Designing a minibinder against ribosomal protein bL21

The target is bL21, a protein of the large ribosomal subunit, from Clostridia. The sequence used here may represent one domain of it.

Target sequence: MYAIIMTGGKQYRVSEGDVLRVEKLPVAAGEKVVLDKVLAVGEGADLQVGTPYVNGARVTATVEAQGKGKKIIVFKYKPKKNYRRKQGHRQPYTRLRIEKIEVQ

The site consists of strands and their adjoining loops. One side presents target Tyr2, Ile4, Gln11, Tyr12 and Arg13, while the other runs from Leu39 to Pro52 and mixes nonpolar side chains with glycines and acidic residues. The binder is a helical miniprotein of 75 residues.

Starting binder sequence: DRELARFMIRQAARKYGISYREAERFYNSFDRKLGSLIPADMSPEAILMIFLLYVEQHLKAEAAARARGEPYHPQ

Predicted structure:
């Protein structure tokens, strides 16, 4: 069983047992979260699409970690002075283990 | 939108290593079977993800049917 979920304004394709990074969720590592914004759910070629969410569908996941992504360099450019300034930025994320995909 | 449809067809062809014509047949099947179920306000990114999933599942079913020597018709 697989699903497409929406969280943090982004869509993710998930199957039971998957480990993935999503936009940060306010849930401590080791705790469970229920993701109920399910855009589609399916088994093999049988696909059920939500309007916008599939009613009665939910994805249960365990939070494995909270972290920050790879450091990225953001240029600050001041054209009048032809000056460049680098800034580091790391995107917060939550790492999830997908435990179960259910449709009632 | 014809431009979104062509974009989606190209992405499926590239992702799954199939011809544009084969990806287009999947798109037409997808649109006919599931198009009315897609909310008008669903983001293009979500629609693409659902379409790619549709293509992948049908390719797997086709491969399984061919291994058994059986015909397969997409949904």
């Amino acid at each position: 069983m697989y699903a497409i979920i929406m969280t943090g304004g982004k869509q993710y394709r998930v199957s039971e047992g998957d480990v993935l990074r999503v936009e940060k969720l306010p849930v401590a590592a080791g705790e469970k979260v229920v993701l109920d914004k399910v855009l589609a759910v399916g088994e093999g070629a049988d696909l059920q699409v939500g309007t916008p969410y599939v009613n009665g569908a939910r994805v249960t996941a365990t939070v494995e970690a909270q972290g920050k992504g790879k450091k990225i360099i953001v240029f600050k450019y001041k054209p009048k002075k032809n000056y460049r300034r680098k800034q580091g930025h790391r995107q917060p994320y939550t790492r999830l283990r997908i435990e179960k995909i259910e449709v009632q | 939108d014809r431009e979104l449809a062509r974009f989606m067809i190209r992405q499926a062809a590239r992702k799954y290593g199939i011809s544009y014509r084969e990806a287009e047949r999947f798109y037409n099947s997808f649109d006919r079977k599931l198009g009315s179920l897609i909310p008008a306000d669903m983001s293009p990114e979500a629609i693409l993800m659902i379409f790619l999933l549709y293509v992948e599942q049908h390719l797997k079913a086709e491969a399984a049917a061919r291994a058994r020597g059986e015909p397969y018709h997409p949904q």

At the start, the binder meets the site mainly through helix 3, with a further contact from its loop residue Pro39. A script chooses each change and applies it to the incumbent, the best design so far. All structures and shifts in binding described here come from computation, not from experiment.

1. Glutamine 75, the binder's last residue, is changed to leucine. The glutamine has no persistent contact with the target. Predicted affinity decreases, and the starting design remains the incumbent. The variant cannot be placed on the target with confidence, and the contacts do not explain why this terminal position should matter.

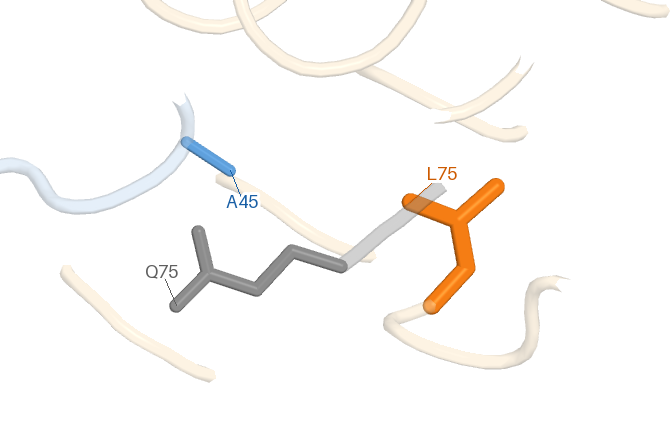
Glutamine 75 to leucine near target Ala45, with the old side chain in gray, the new one in orange and the target's residues in blue. Dashes in these pictures mark polar contacts in a single prediction; some don't hold up in repeat predictions, and the text doesn't count them.

2. Leucine 53 in helix 3 is changed to histidine. The leucine rests against target Tyr2, Ile4 and Arg13. This change is expected to reduce affinity and is dropped. No reliable bound arrangement emerges. A plausible reason is that the tyrosine ring, the isoleucine and the arginine's carbon chain form a greasy surface that suits leucine better than a polar ring.

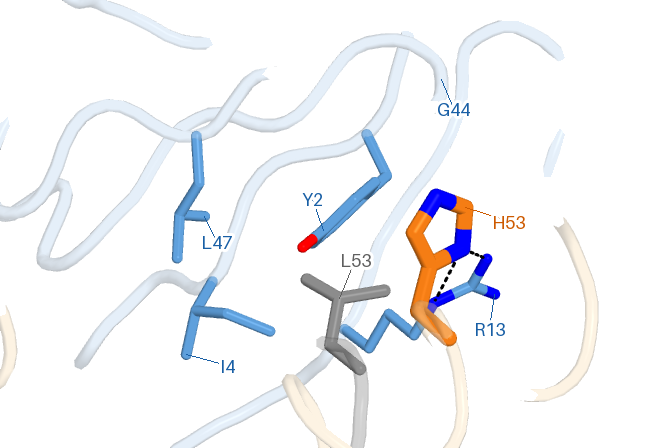
Leucine 53 to histidine, with target Tyr2, Ile4, Arg13, Gly44 and Leu47.

3. Methionine 42, in a binder loop, is changed to glutamine. The methionine only grazes target Leu39, Gly50 and Pro52. Predicted affinity increases, so Gln42 is carried forward. The glutamine also makes only light contact, with Leu39 and Pro52. Elsewhere, binder Tyr54 gains contact with target Leu47, and binder Leu37 replaces Ile50 against target Val49. The benefit may therefore come from a small resettling of the interface.

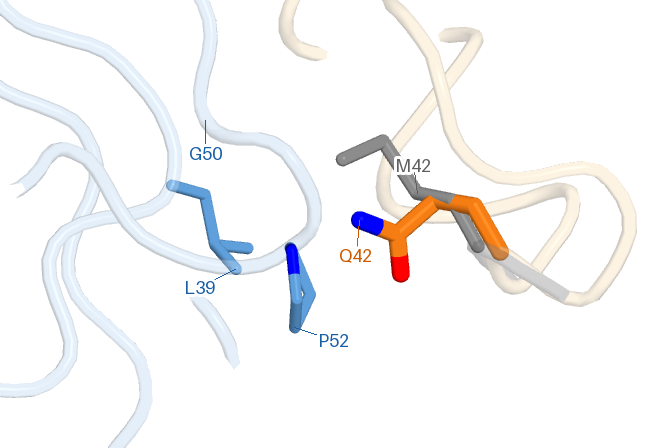
Methionine 42 to glutamine, with target Leu39, Gly50 and Pro52.

4. Methionine 49 in helix 3 is changed to asparagine. In the incumbent it lies against target Gln11 and Tyr12. Predicted affinity is much lower, and the methionine stays. The variant's position on the target is uncertain. Asparagine is shorter and more polar, so it probably cannot cover the strand surface as a long, flexible methionine does.

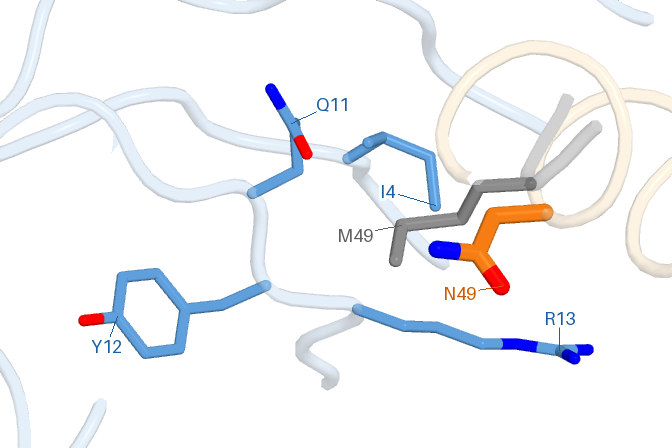
Methionine 49 to asparagine, with target Ile4, Gln11, Tyr12 and Arg13.

5. Leucine 34 in helix 2 is changed to phenylalanine. The leucine touches target Leu47 and Val49. Predicted affinity increases greatly, and this variant becomes the incumbent. Phenylalanine keeps the same partners, while binder Ile50 takes back the Val49 contact from Leu37. The broader aromatic side chain likely covers this hydrophobic patch more completely.

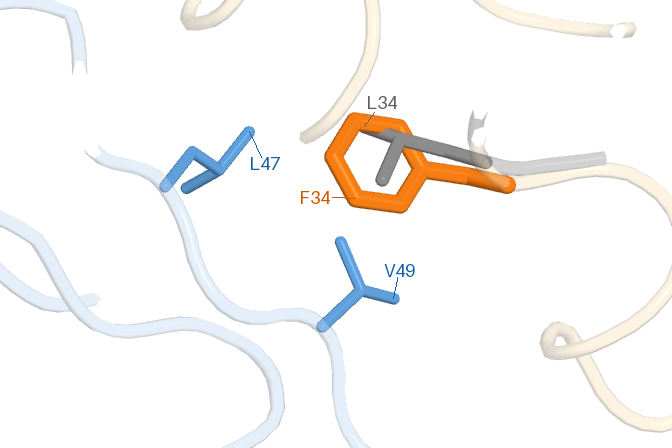
Leucine 34 to phenylalanine, with target Leu47 and Val49.

6. Methionine 49, now in contact with target Ile4 and Gln11, is changed to threonine. The change is expected to reduce affinity sharply and is not kept. As with asparagine, there is no dependable model of the complex. Threonine's branching is unfavorable in a helix, but both replacements are short and polar, so loss of nonpolar reach is the simpler inference.

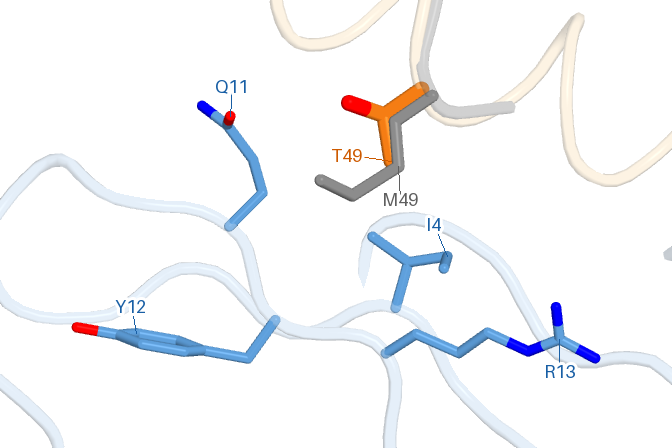
Methionine 49 to threonine, with target Ile4, Gln11, Tyr12 and Arg13.

7. Leucine 53, still seated on target Tyr2, Ile4 and Arg13, is changed to aspartate. Predicted affinity is far lower, so the incumbent stands. The binding mode is unresolved, leaving no evidence that the aspartate pairs with Arg13. Taken with the histidine result, this suggests that the position needs a nonpolar side chain and that burying a charge is especially costly.

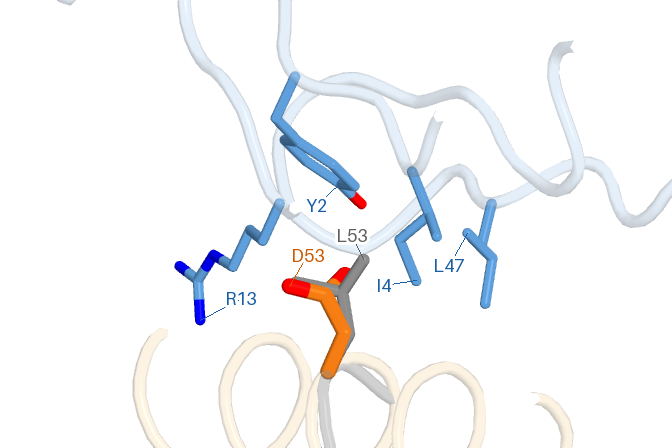
Leucine 53 to aspartate, with the variant overlaid on the earlier design's pose beside target Tyr2, Ile4, Arg13 and Leu47.

8. Alanine 46 in helix 3 is changed to leucine. The alanine sits against target Gln11. Predicted affinity decreases, and alanine is retained. The leucine reaches target Leu39 instead, and binder His58 gains contact with target Ala45. However, binder Pro39 leaves target Thr51 and Pro52, and binder Ile50 leaves target Ala40. The added bulk seems to push the binder out of its earlier fit.

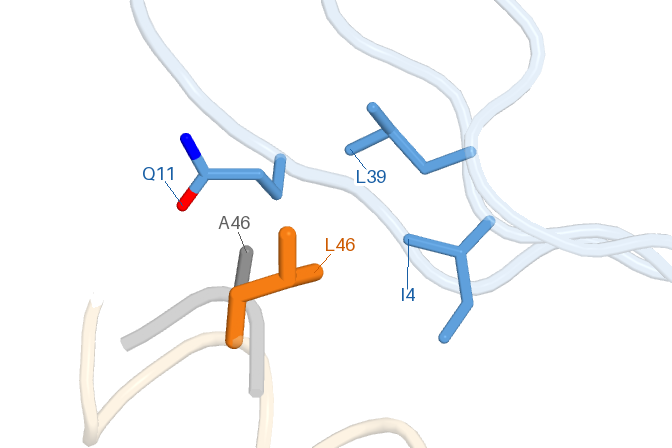
Alanine 46 to leucine, with target Ile4, Gln11 and Leu39.

9. Leucine 37 in helix 2 is changed to serine. At this stage the leucine just brushes target Gly50 and Thr51. Predicted affinity is about the same, and the incumbent keeps its leucine. Serine makes the same glancing contacts, which suggests that the larger side chain contributes little here.

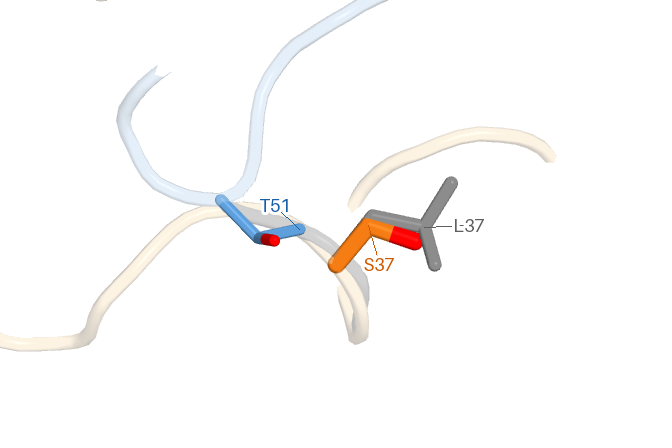
Leucine 37 to serine, with target Thr51.

10. Proline 39, in a binder loop, is changed to threonine. The proline leans on target Thr51 and Pro52. Predicted affinity is essentially unchanged, so proline stays. Threonine has no lasting contact with the target, but binder Gln42 now touches target Pro52 and forms a hydrogen bond to the backbone of Gly50. The loop may be trading one interaction for another of similar value.

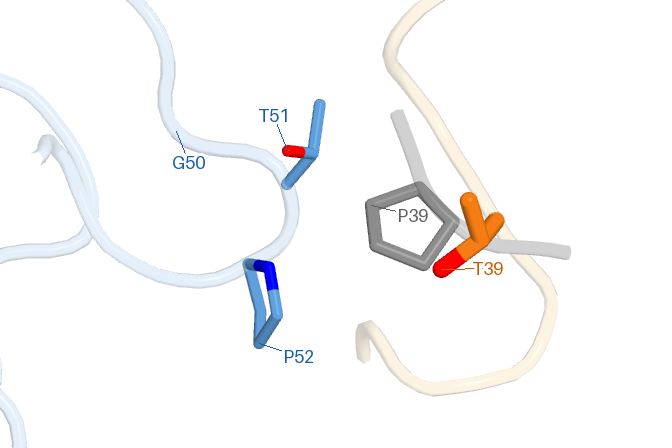
Proline 39 to threonine, with target Gly50, Thr51 and Pro52.

11. Glutamine 57 in helix 3 is changed to leucine. The glutamine contacts target Tyr2 and Gly44. This change is expected to enhance affinity, and it joins Gln42 and Phe34 in the incumbent. Leucine keeps those partners and adds target Gly42 and Leu47. Because glycines leave the backbone accessible, a nonpolar side chain can probably settle closely here while shielding Tyr2 and Leu47 from water.

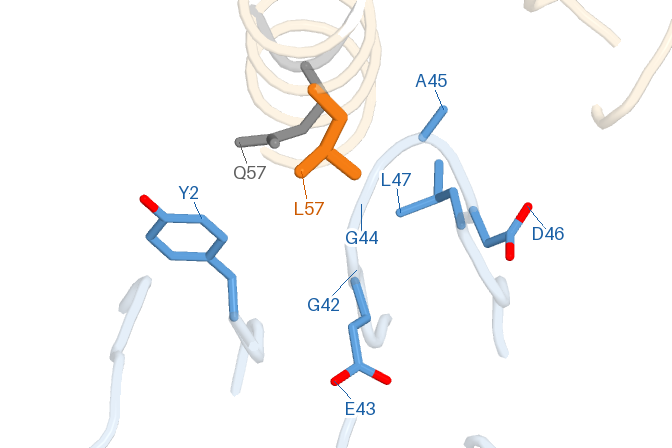
Glutamine 57 to leucine, with target Tyr2 and the stretch from Gly42 to Leu47.

12. The binder's own glutamine 11, in helix 1, is changed to glutamate. It has no regular partner on the target. No appreciable shift in affinity is predicted, and the change is set aside. Glutamate likewise makes no sustained contact, so the new charge is presumably too distant to matter.

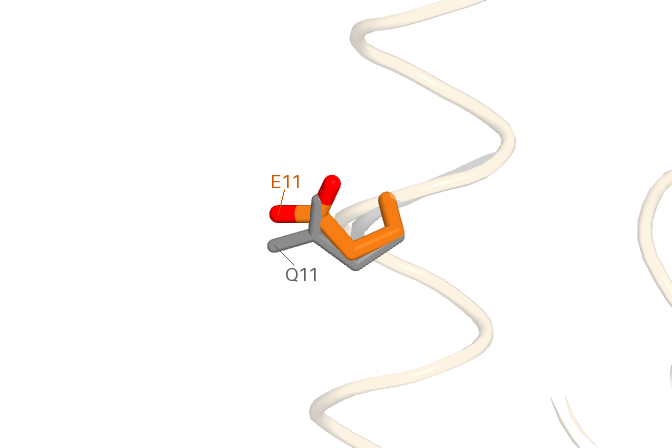
Binder glutamine 11 to glutamate, with no target residue close enough to be drawn.

13. Leucine 57 is changed to glutamate. The leucine lies among target Tyr2, Gly42, Gly44 and Leu47. Predicted affinity decreases steeply, and Leu57 is kept. Glutamate touches only Tyr2 and Gly44. Binder Leu53 also loses target Leu47, and binder Lys60 loses a hydrogen bond to target Tyr2. The charge is likely a poor match for this nonpolar spot, and the target's nearby Glu43 and Asp46 may repel it.

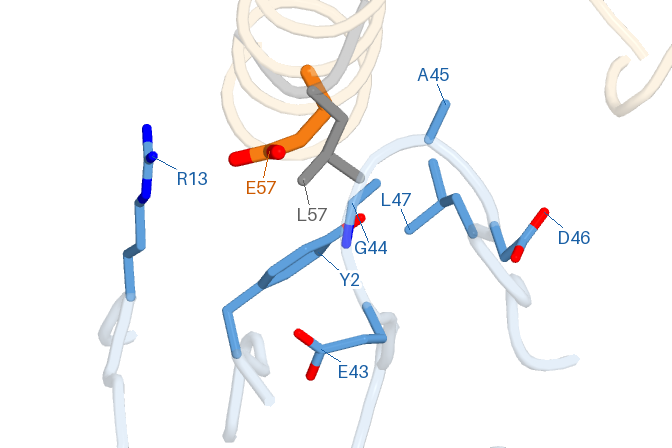
Leucine 57 to glutamate, with target Tyr2, Arg13 and the stretch from Glu43 to Leu47.

14. Tyrosine 54 in helix 3, which rests on target Leu47, is changed to phenylalanine. Predicted affinity stays roughly level, and the incumbent retains tyrosine. Phenylalanine preserves the Leu47 contact, suggesting that the ring supplies the interaction and the hydroxyl adds little.

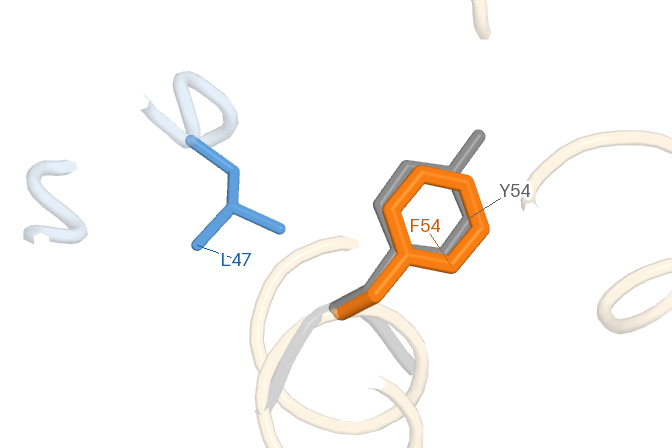
Tyrosine 54 to phenylalanine, with target Leu47.

15. Histidine 58 in helix 3 is changed to glutamine. The histidine makes only faint contact with target Ala45. Predicted affinity is higher, and Gln58 enters the incumbent. Glutamine forms a hydrogen bond to the backbone of Ala45, and binder Ala61 comes against that residue too, although binder Leu57 loses target Gly44. A flexible amide may reach the loop's backbone more easily than the histidine ring can.

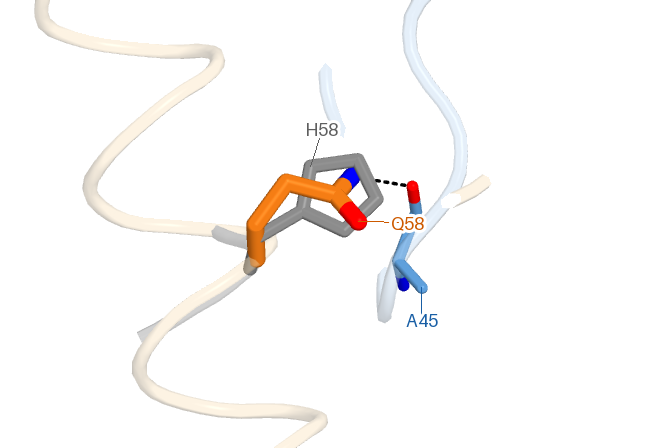
Histidine 58 to glutamine, with target Ala45.

16. Leucine 37, which now sits against target Thr51, is changed to arginine. The change is expected to leave affinity much as it is, so leucine stays. Arginine keeps the Thr51 contact and adds a hydrogen bond to the backbone of target Val49. The cost of ordering and partly dehydrating a long, charged side chain may cancel that gain. As the serine trial also suggests, this position appears tolerant.

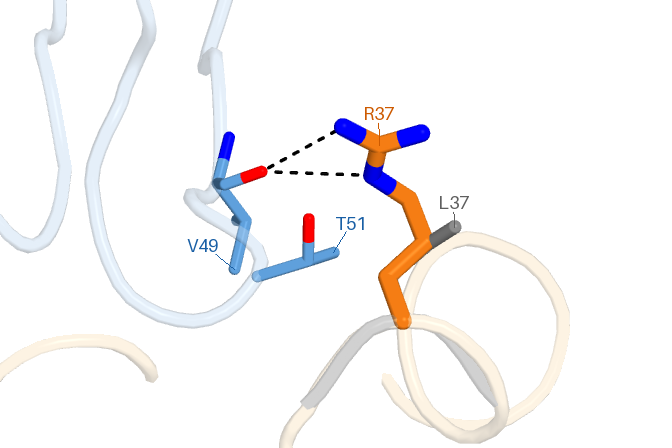
Leucine 37 to arginine, with target Val49 and Thr51.

17. Binder glutamine 11 is again changed to glutamate, this time with Gln58 present. The glutamine still has no consistent target contact. Predicted affinity shows no clear difference, and the incumbent is retained. The glutamate also stays clear of the target, as expected for a position outside the interface.

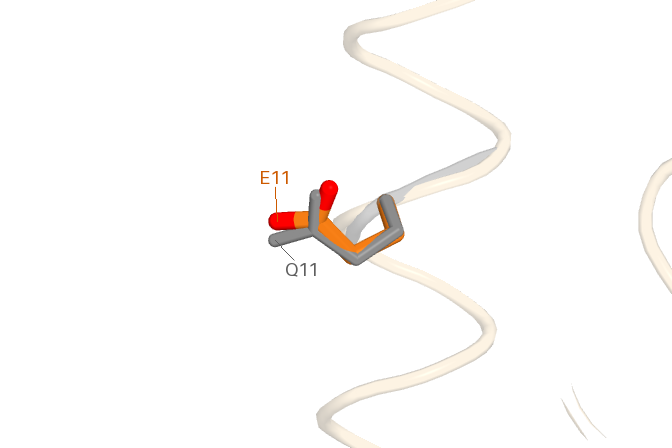
Binder glutamine 11 to glutamate, with no target residue near enough to appear.

The best design overall is the one from trial 15. It carries leucine 34 to phenylalanine, methionine 42 to glutamine, glutamine 57 to leucine and histidine 58 to glutamine. Its predicted affinity is much higher than that of the starting design, and its interface is modelled with confidence.

Final binder sequence: DRELARFMIRQAARKYGISYREAERFYNSFDRKFGSLIPADQSPEAILMIFLLYVELQLKAEAAARARGEPYHPQ

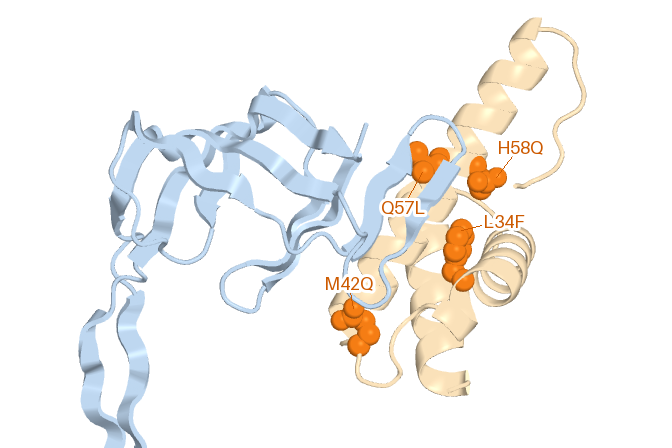
The whole final complex, with the target in pale blue, the binder in pale orange and the side chains that differ from the start as orange spheres.

Against this target, the predictions favor a nonpolar face on helix 3, supported by helix 2. Binder position 49 suits a long side chain such as methionine, lying across target Ile4 and Gln11 to Arg13. Leucines at 53 and 57 cover target Tyr2 and Leu47. At 34, phenylalanine over target Leu47 and Val49 gives the largest predicted gain of any single change. Position 46 favors small alanine over leucine, and either tyrosine or phenylalanine serves at 54.

Around that core, the predictions favor glutamine at 58, where it bonds to the target backbone, and at 42, where the benefit seems indirect. Binder positions 11, 37 and 39 tolerate the replacements tried. The final model also has binder Ile50 against target Ile4 and Ala40, binder Glu56 in a salt bridge with target Arg13, and binder Ala61 against target Ala45. Binder Lys60 bonds to target Tyr2 while lying near the like charge of Arg13. No trial tests these positions directly.

The predictions argue most strongly against short polar residues at 49 and negative charge at 53 or 57. They also disfavor histidine at 53, extra bulk at 46 and, for reasons the contacts do not reveal, leucine at 75.